Q: The starting design is a 64-residue minibinder against an ASCH domain-containing protein from Flavobacteriaceae.

Target: METLHLTLKKKWFDMILSGEKKEEYREVKDYWMKRLAGIQGCGTSYNFTLLCNAENKCKEYSTIVFKNGYSKDAPTIIIECKGIEVKEGKKQWGAPNYRVFAIKLGKIIETKNCALAGN

Starting design: SPSQEHRDIARYYRDLMMRFPMLTLDDVKFEAREQGISDADIAGVMRVLRRLLAGGSADADDDQ

How does it sit on the target?

A: Its first two helices and adjoining loops form the interface. Binder D8, I9, Y12, Y13 and I37 gather around target Y70, while L16, F20 and L23 lie against target R35. From helix 2, F30 rests on target Y31, and D27 and E31 form salt bridges with target K34 and R35, respectively. All structures and outcomes here come from computation, not from measurements of binding.

Q: What does D8->L + Y12->Q + L23->D + I37->T do to the binder?

A: D8, Y12 and I37 all touch target Y70, and L23 lies against target Y31 and R35. Predicted affinity decreases sharply, and no reliable pose emerges. Lost nonpolar packing is a plausible cause, though no one substitution can be blamed.

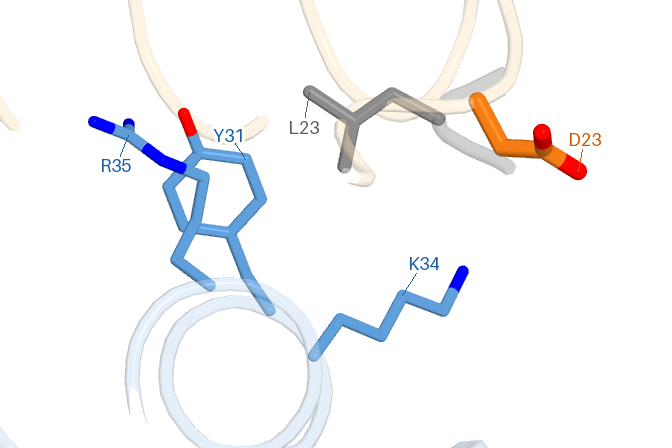
L23->D is overlaid on the earlier pose near target Y31, K34 and R35, with the old side chain gray, the new one orange and target residues blue. In every panel, a dashed line is a polar contact in that particular model; a bond that most other predictions lack is treated as absent in the text.

Q: What about F20->M?

A: F20, in the loop after helix 1, leans on target R35. The modelled interface improves greatly, and this becomes the parent sequence, the base for further substitutions. Methionine touches the same arginine, so the contacts alone don't explain the gain; a flexible chain may fit there better than a rigid ring.

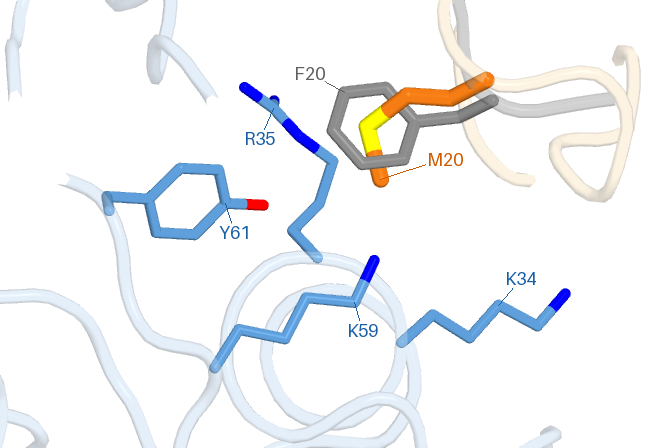
F20->M is shown with target K34, R35, K59 and Y61.

Q: How does Q35->M fare?

A: Q35, in helix 2, hydrogen-bonds to target T7. Predicted affinity is essentially unchanged, so the parent sequence stays. Methionine packs against target T7 and L8, while binder Y12 switches from packing against T7 to hydrogen-bonding with it. The gains and losses may cancel.

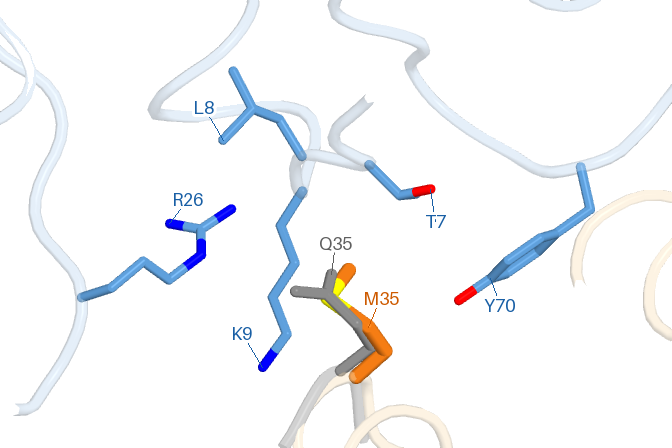
Q35->M is shown with target T7, L8, K9 and Y70.

Q: And Q35->G?

A: Again the starting point is glutamine's hydrogen bond to target T7. This time predicted affinity decreases. Glycine only grazes target K9, suggesting that the position needs a side chain reaching the target's strand. Glycine may also loosen the helix.

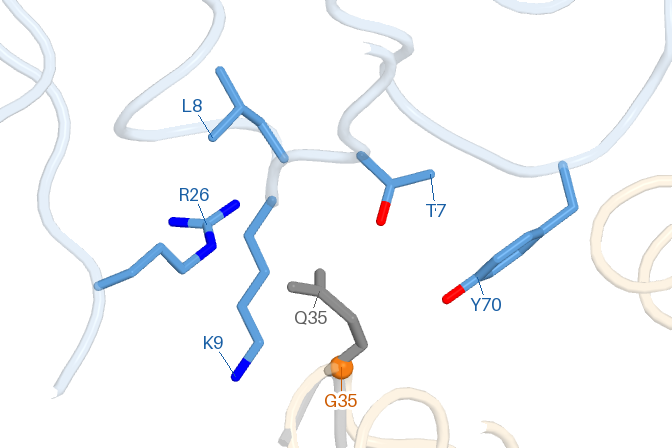
Q35->G appears beside target T7, L8, K9 and Y70.

Q: What happens with D8->M + I9->F + L16->Y + I37->V?

A: D8, I9 and I37 border target Y70, and L16 in helix 1 meets target R35. The modelled interface deteriorates severely, leaving no dependable placement. Larger side chains on helix 1 might crowd the target, but their effects cannot be separated.

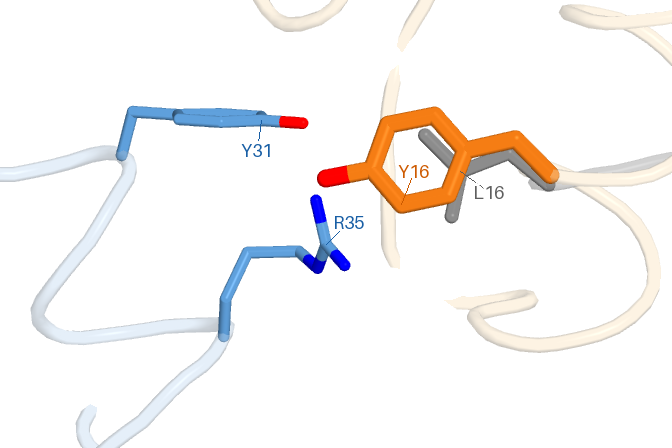
L16->Y is overlaid on the earlier pose near target Y31 and R35.

Q: What about D27->A + I37->L?

A: D27 touches target Y31 and pairs with target K34, while loop residue I37 touches target Y70. There is a large decrease in predicted affinity, and the pose is uncertain. Removing the salt bridge, reshaping the contact with Y70, or both could be responsible.

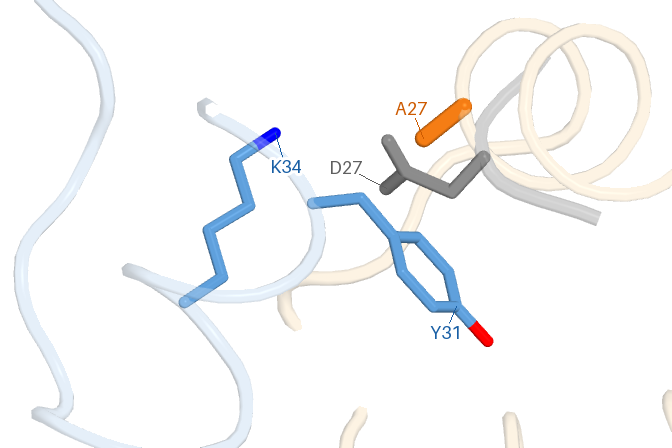
D27->A is shown with target Y31 and K34.

Q: And R19->H + D27->I + E31->I + Q35->T?

A: R19 rests on target H5, the two acids pair with target K34 and R35, and Q35 bonds to target T7. Predicted affinity decreases steeply, with no convincing bound arrangement. Isoleucine cannot replace either salt bridge, which probably contributes.

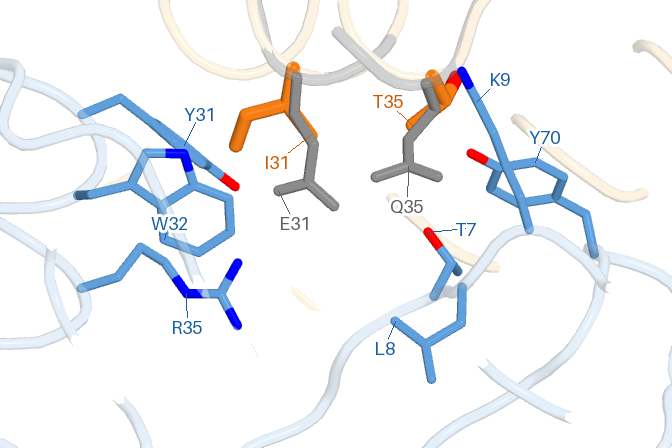
Q35->T + E31->I is overlaid on the earlier pose near target T7, Y31, W32 and R35.

Q: What does H6->N + M20->E do?

A: H6, in helix 1, has no lasting target contact, and M20 lies along target R35. Predicted affinity increases, and both substitutions enter the parent sequence. E20 keeps the packing and adds a salt bridge to R35, although binder E31 loses contact with target W32. N6 stays off the interface, so the charge pair is the likelier cause, but neither substitution is tested alone.

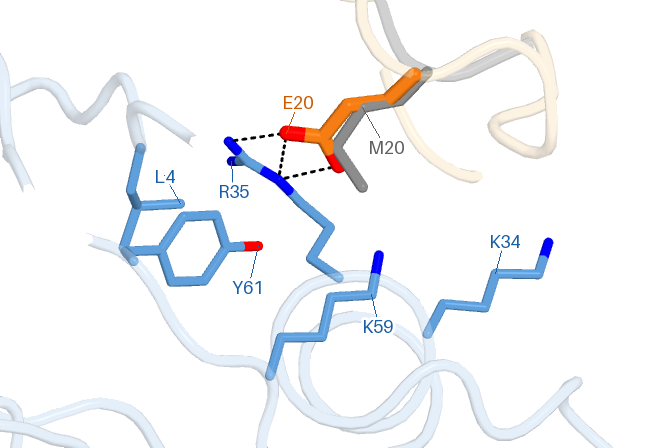
M20->E appears with target L4, K34, R35, K59 and Y61.

Q: How does R19->V + F30->L compare?

A: R19 in helix 1 touches target H5, and F30 covers target K29 and Y31. The modelled interface deteriorates greatly. Neither replacement holds a contact, and binder E31 loses its hydrogen bond and salt bridge, although binder E34 gains a bridge to target K29. The smaller side chains seem unable to reach their partners.

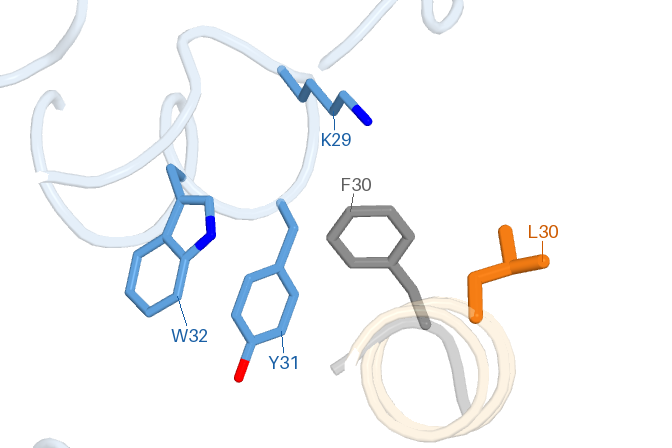
F30->L is shown with target K29, Y31 and W32.

Q: What about M22->F + E31->D?

A: Loop residue M22 touches target K34, while E31 bonds to target Y31 and R35. Predicted affinity holds about level, and the parent sequence stays. F22 only brushes target K34 and Q40. D31 keeps the hydrogen bond to Y31 without the salt bridge, and binder Q35 gains packing against target T7. That bridge may be dispensable when binder E20 also pairs with R35.

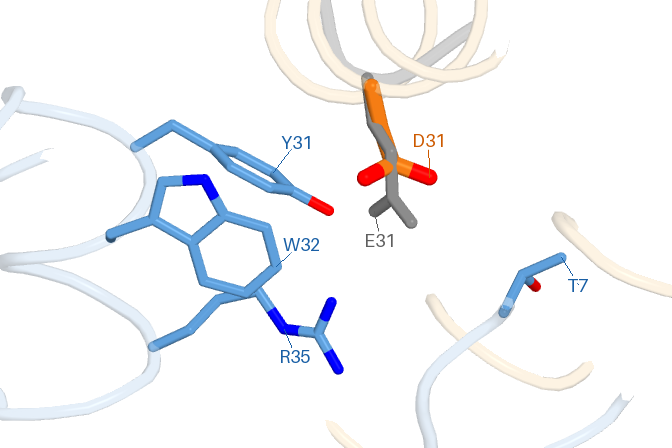
E31->D appears beside target T7, Y31, W32 and R35.

Q: And I9->W + L16->I + R19->E + Q35->H?

A: The original residues meet target Y70, R35, H5 and T7, respectively. Predicted affinity decreases markedly. W9 and I16 keep their partners, but E19 leaves H5 and H35 turns to Y70. Binder E20 trades its bridge to R35 for one to target K59, and binder D27 and F30 come off target Y31. This suggests that the whole binder shifts.

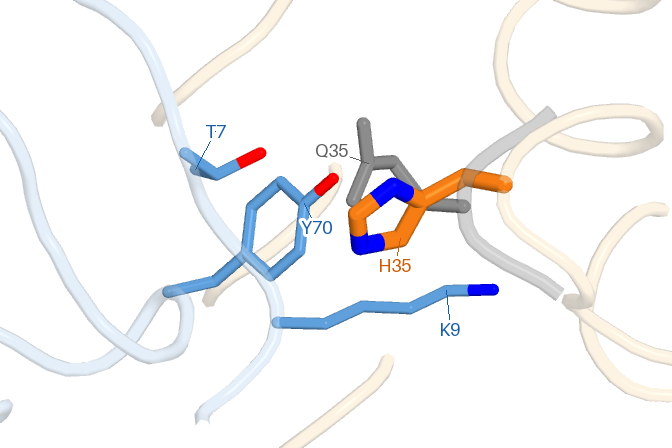
Q35->H is shown with target T7, K9 and Y70.

Q: What does R19->P do by itself?

A: R19 lies against target H5. The modelled interface deteriorates sharply. Proline makes no stable contact, binder Y13 leaves target Y70, and binder E20 abandons target R35 for K59. Proline lacks the backbone NH that a helix uses for hydrogen bonding, so it may distort helix 1 and the following loop.

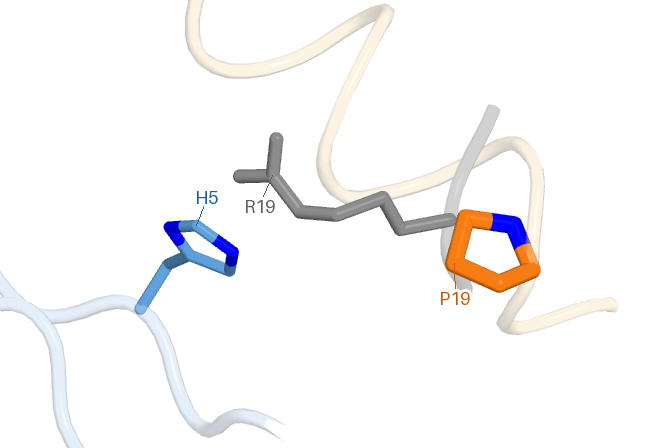
R19->P is shown with target H5.

Q: How about I9->L?

A: I9, in helix 1, sits against target Y70. Predicted affinity decreases. Leucine still touches that ring, but binder Y13, L16 and Q35 lose interactions with target Y70, R35 and T7, respectively. Isoleucine's branching may help seat the helix.

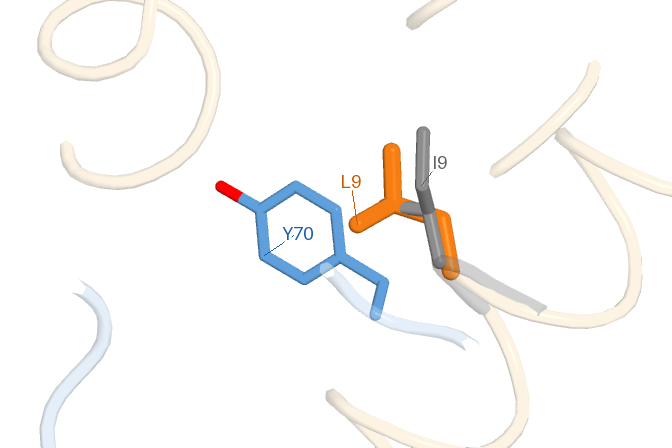
I9->L appears beside target Y70.

Q: And L23->S?

A: L23 reaches from the loop to target Y31 and R35. With serine, the modelled interface deteriorates. It merely skims target K34, though the backbone of binder M22 gains a hydrogen bond to that lysine. A small polar group probably cannot replace leucine's cover over the ring and the arginine's carbon chain.

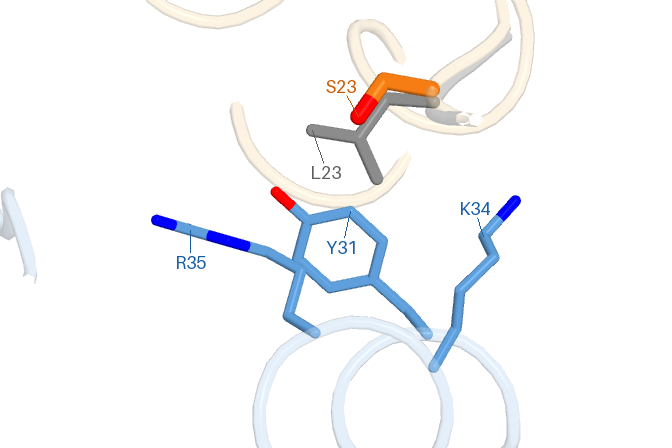
L23->S is shown with target Y31, K34 and R35.

Q: What happens with R51->I?

A: R51, in helix 3, makes no sustained contact with the target. Predicted affinity stays much the same, and the substitution is not kept. Isoleucine makes none either, which likely explains the indifference.

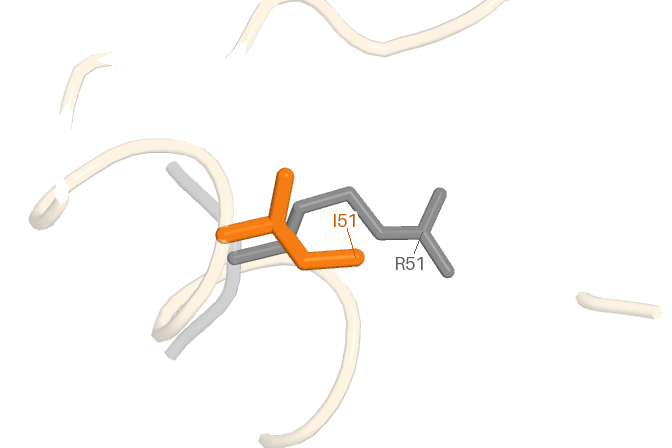
R51->I is shown with no target residue near enough to draw.

Q: What about Y12->S + L23->M + F30->L + E31->N?

A: Y12 touches target T7, K67 and Y70, and the other three all meet target Y31. A large decrease in predicted affinity follows, with no trustworthy pose. Losing two aromatic rings and an acid may weaken both patches at once.

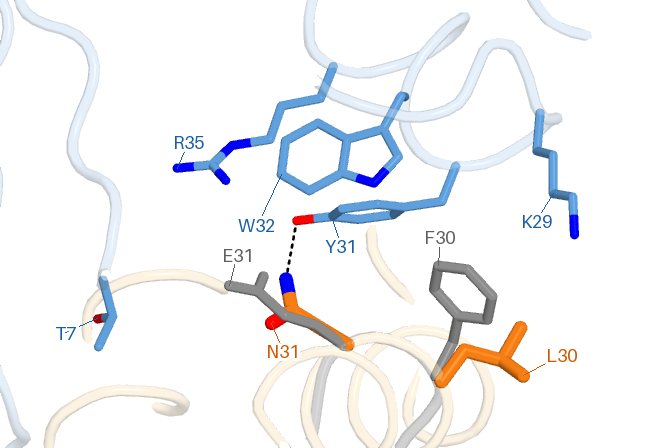
E31->N + F30->L appears with target K29, Y31, W32 and R35.

Q: How does K29->A + E31->D + Q35->M + M46->L fare?

A: Binder K29 in helix 2 and M46 in helix 3 have no regular target partners. E31 bonds to target Y31 and R35, and Q35 to target T7. The modelled interface improves, making this the parent sequence. D31 keeps the hydrogen bond to Y31 but not the salt bridge, M35 spreads across target T7, L8, K9 and Y70, and binder Y13 gains a hydrogen bond to Y70. Broader packing may help, yet D31 and M35 each appear in earlier neutral designs, so the credit belongs to the combination.

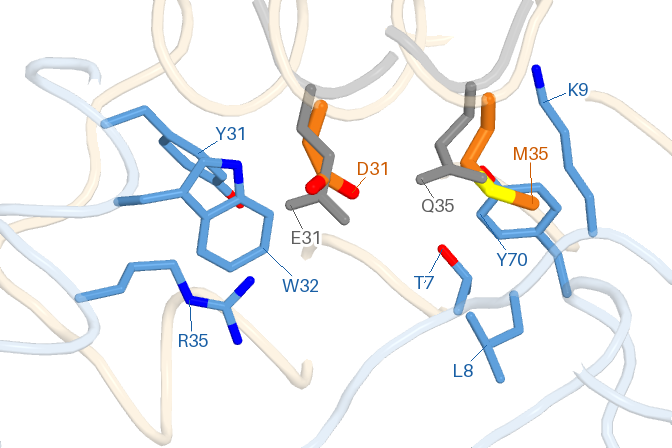
E31->D + Q35->M is shown with target T7, L8, K9, Y31, R35 and Y70.

Q: And R19->L + E20->W?

A: R19 now hydrogen-bonds to target H5 as well as touching it, and E20 pairs with target R35. Predicted affinity decreases greatly. L19 still touches H5, and W20 lies across target R35, K59 and Y61, but both polar links vanish, as does binder Y13's hydrogen bond to target Y70. Added bulk apparently does not make up for them.

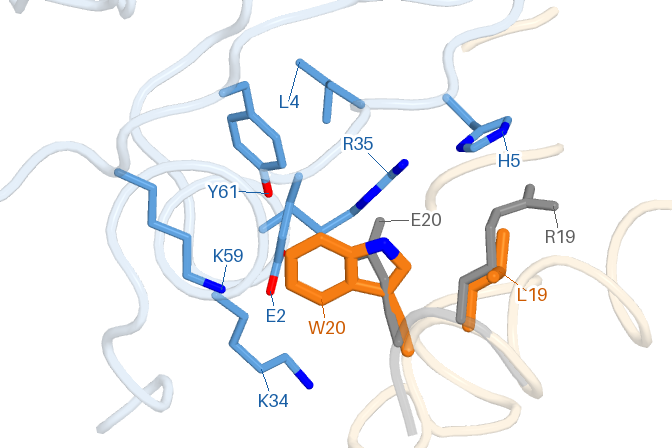
E20->W + R19->L appears with target H5, R35, K59 and Y61.

Q: Which design comes out best overall?

A: The one carrying H6->N + F20->E + K29->A + E31->D + Q35->M + M46->L. Its predicted affinity increases greatly over the start, and its interface is modelled with confidence.

Final design: SPSQENRDIARYYRDLMMREPMLTLDDVAFDAREMGISDADIAGVLRVLRRLLAGGSADADDDQ

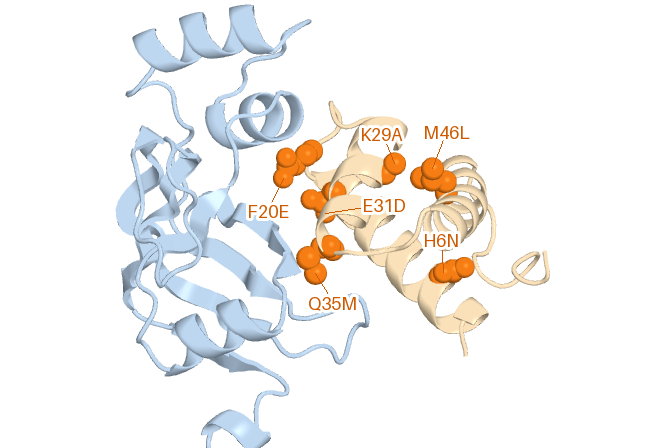
The final complex shows the target in pale blue, the binder in pale orange and side chains that differ from the start as orange spheres.

Q: What does this target want from a binder?

A: The predictions favor nonpolar packing around target Y70 and Y31, with acids facing target K34 and R35. On the binder, single substitutions support isoleucine over leucine at 9, leucine over serine at 23, and a flexible chain at 20, where the best design has glutamate. Position 35 favors a long side chain, glutamine or methionine, and 31 accepts either acid bonding to target Y31. Every design replacing binder R19, the partner of target H5, fares far worse, though only proline is tested alone. Keeping binder Y12, L16, D27, F30 and I37 is also favored, but on evidence from combined substitutions only.

The predictions argue against proline at 19, glycine at 35, shrinking the side chains that cover the target's tyrosines, and exchanging charged contacts for hydrophobic bulk.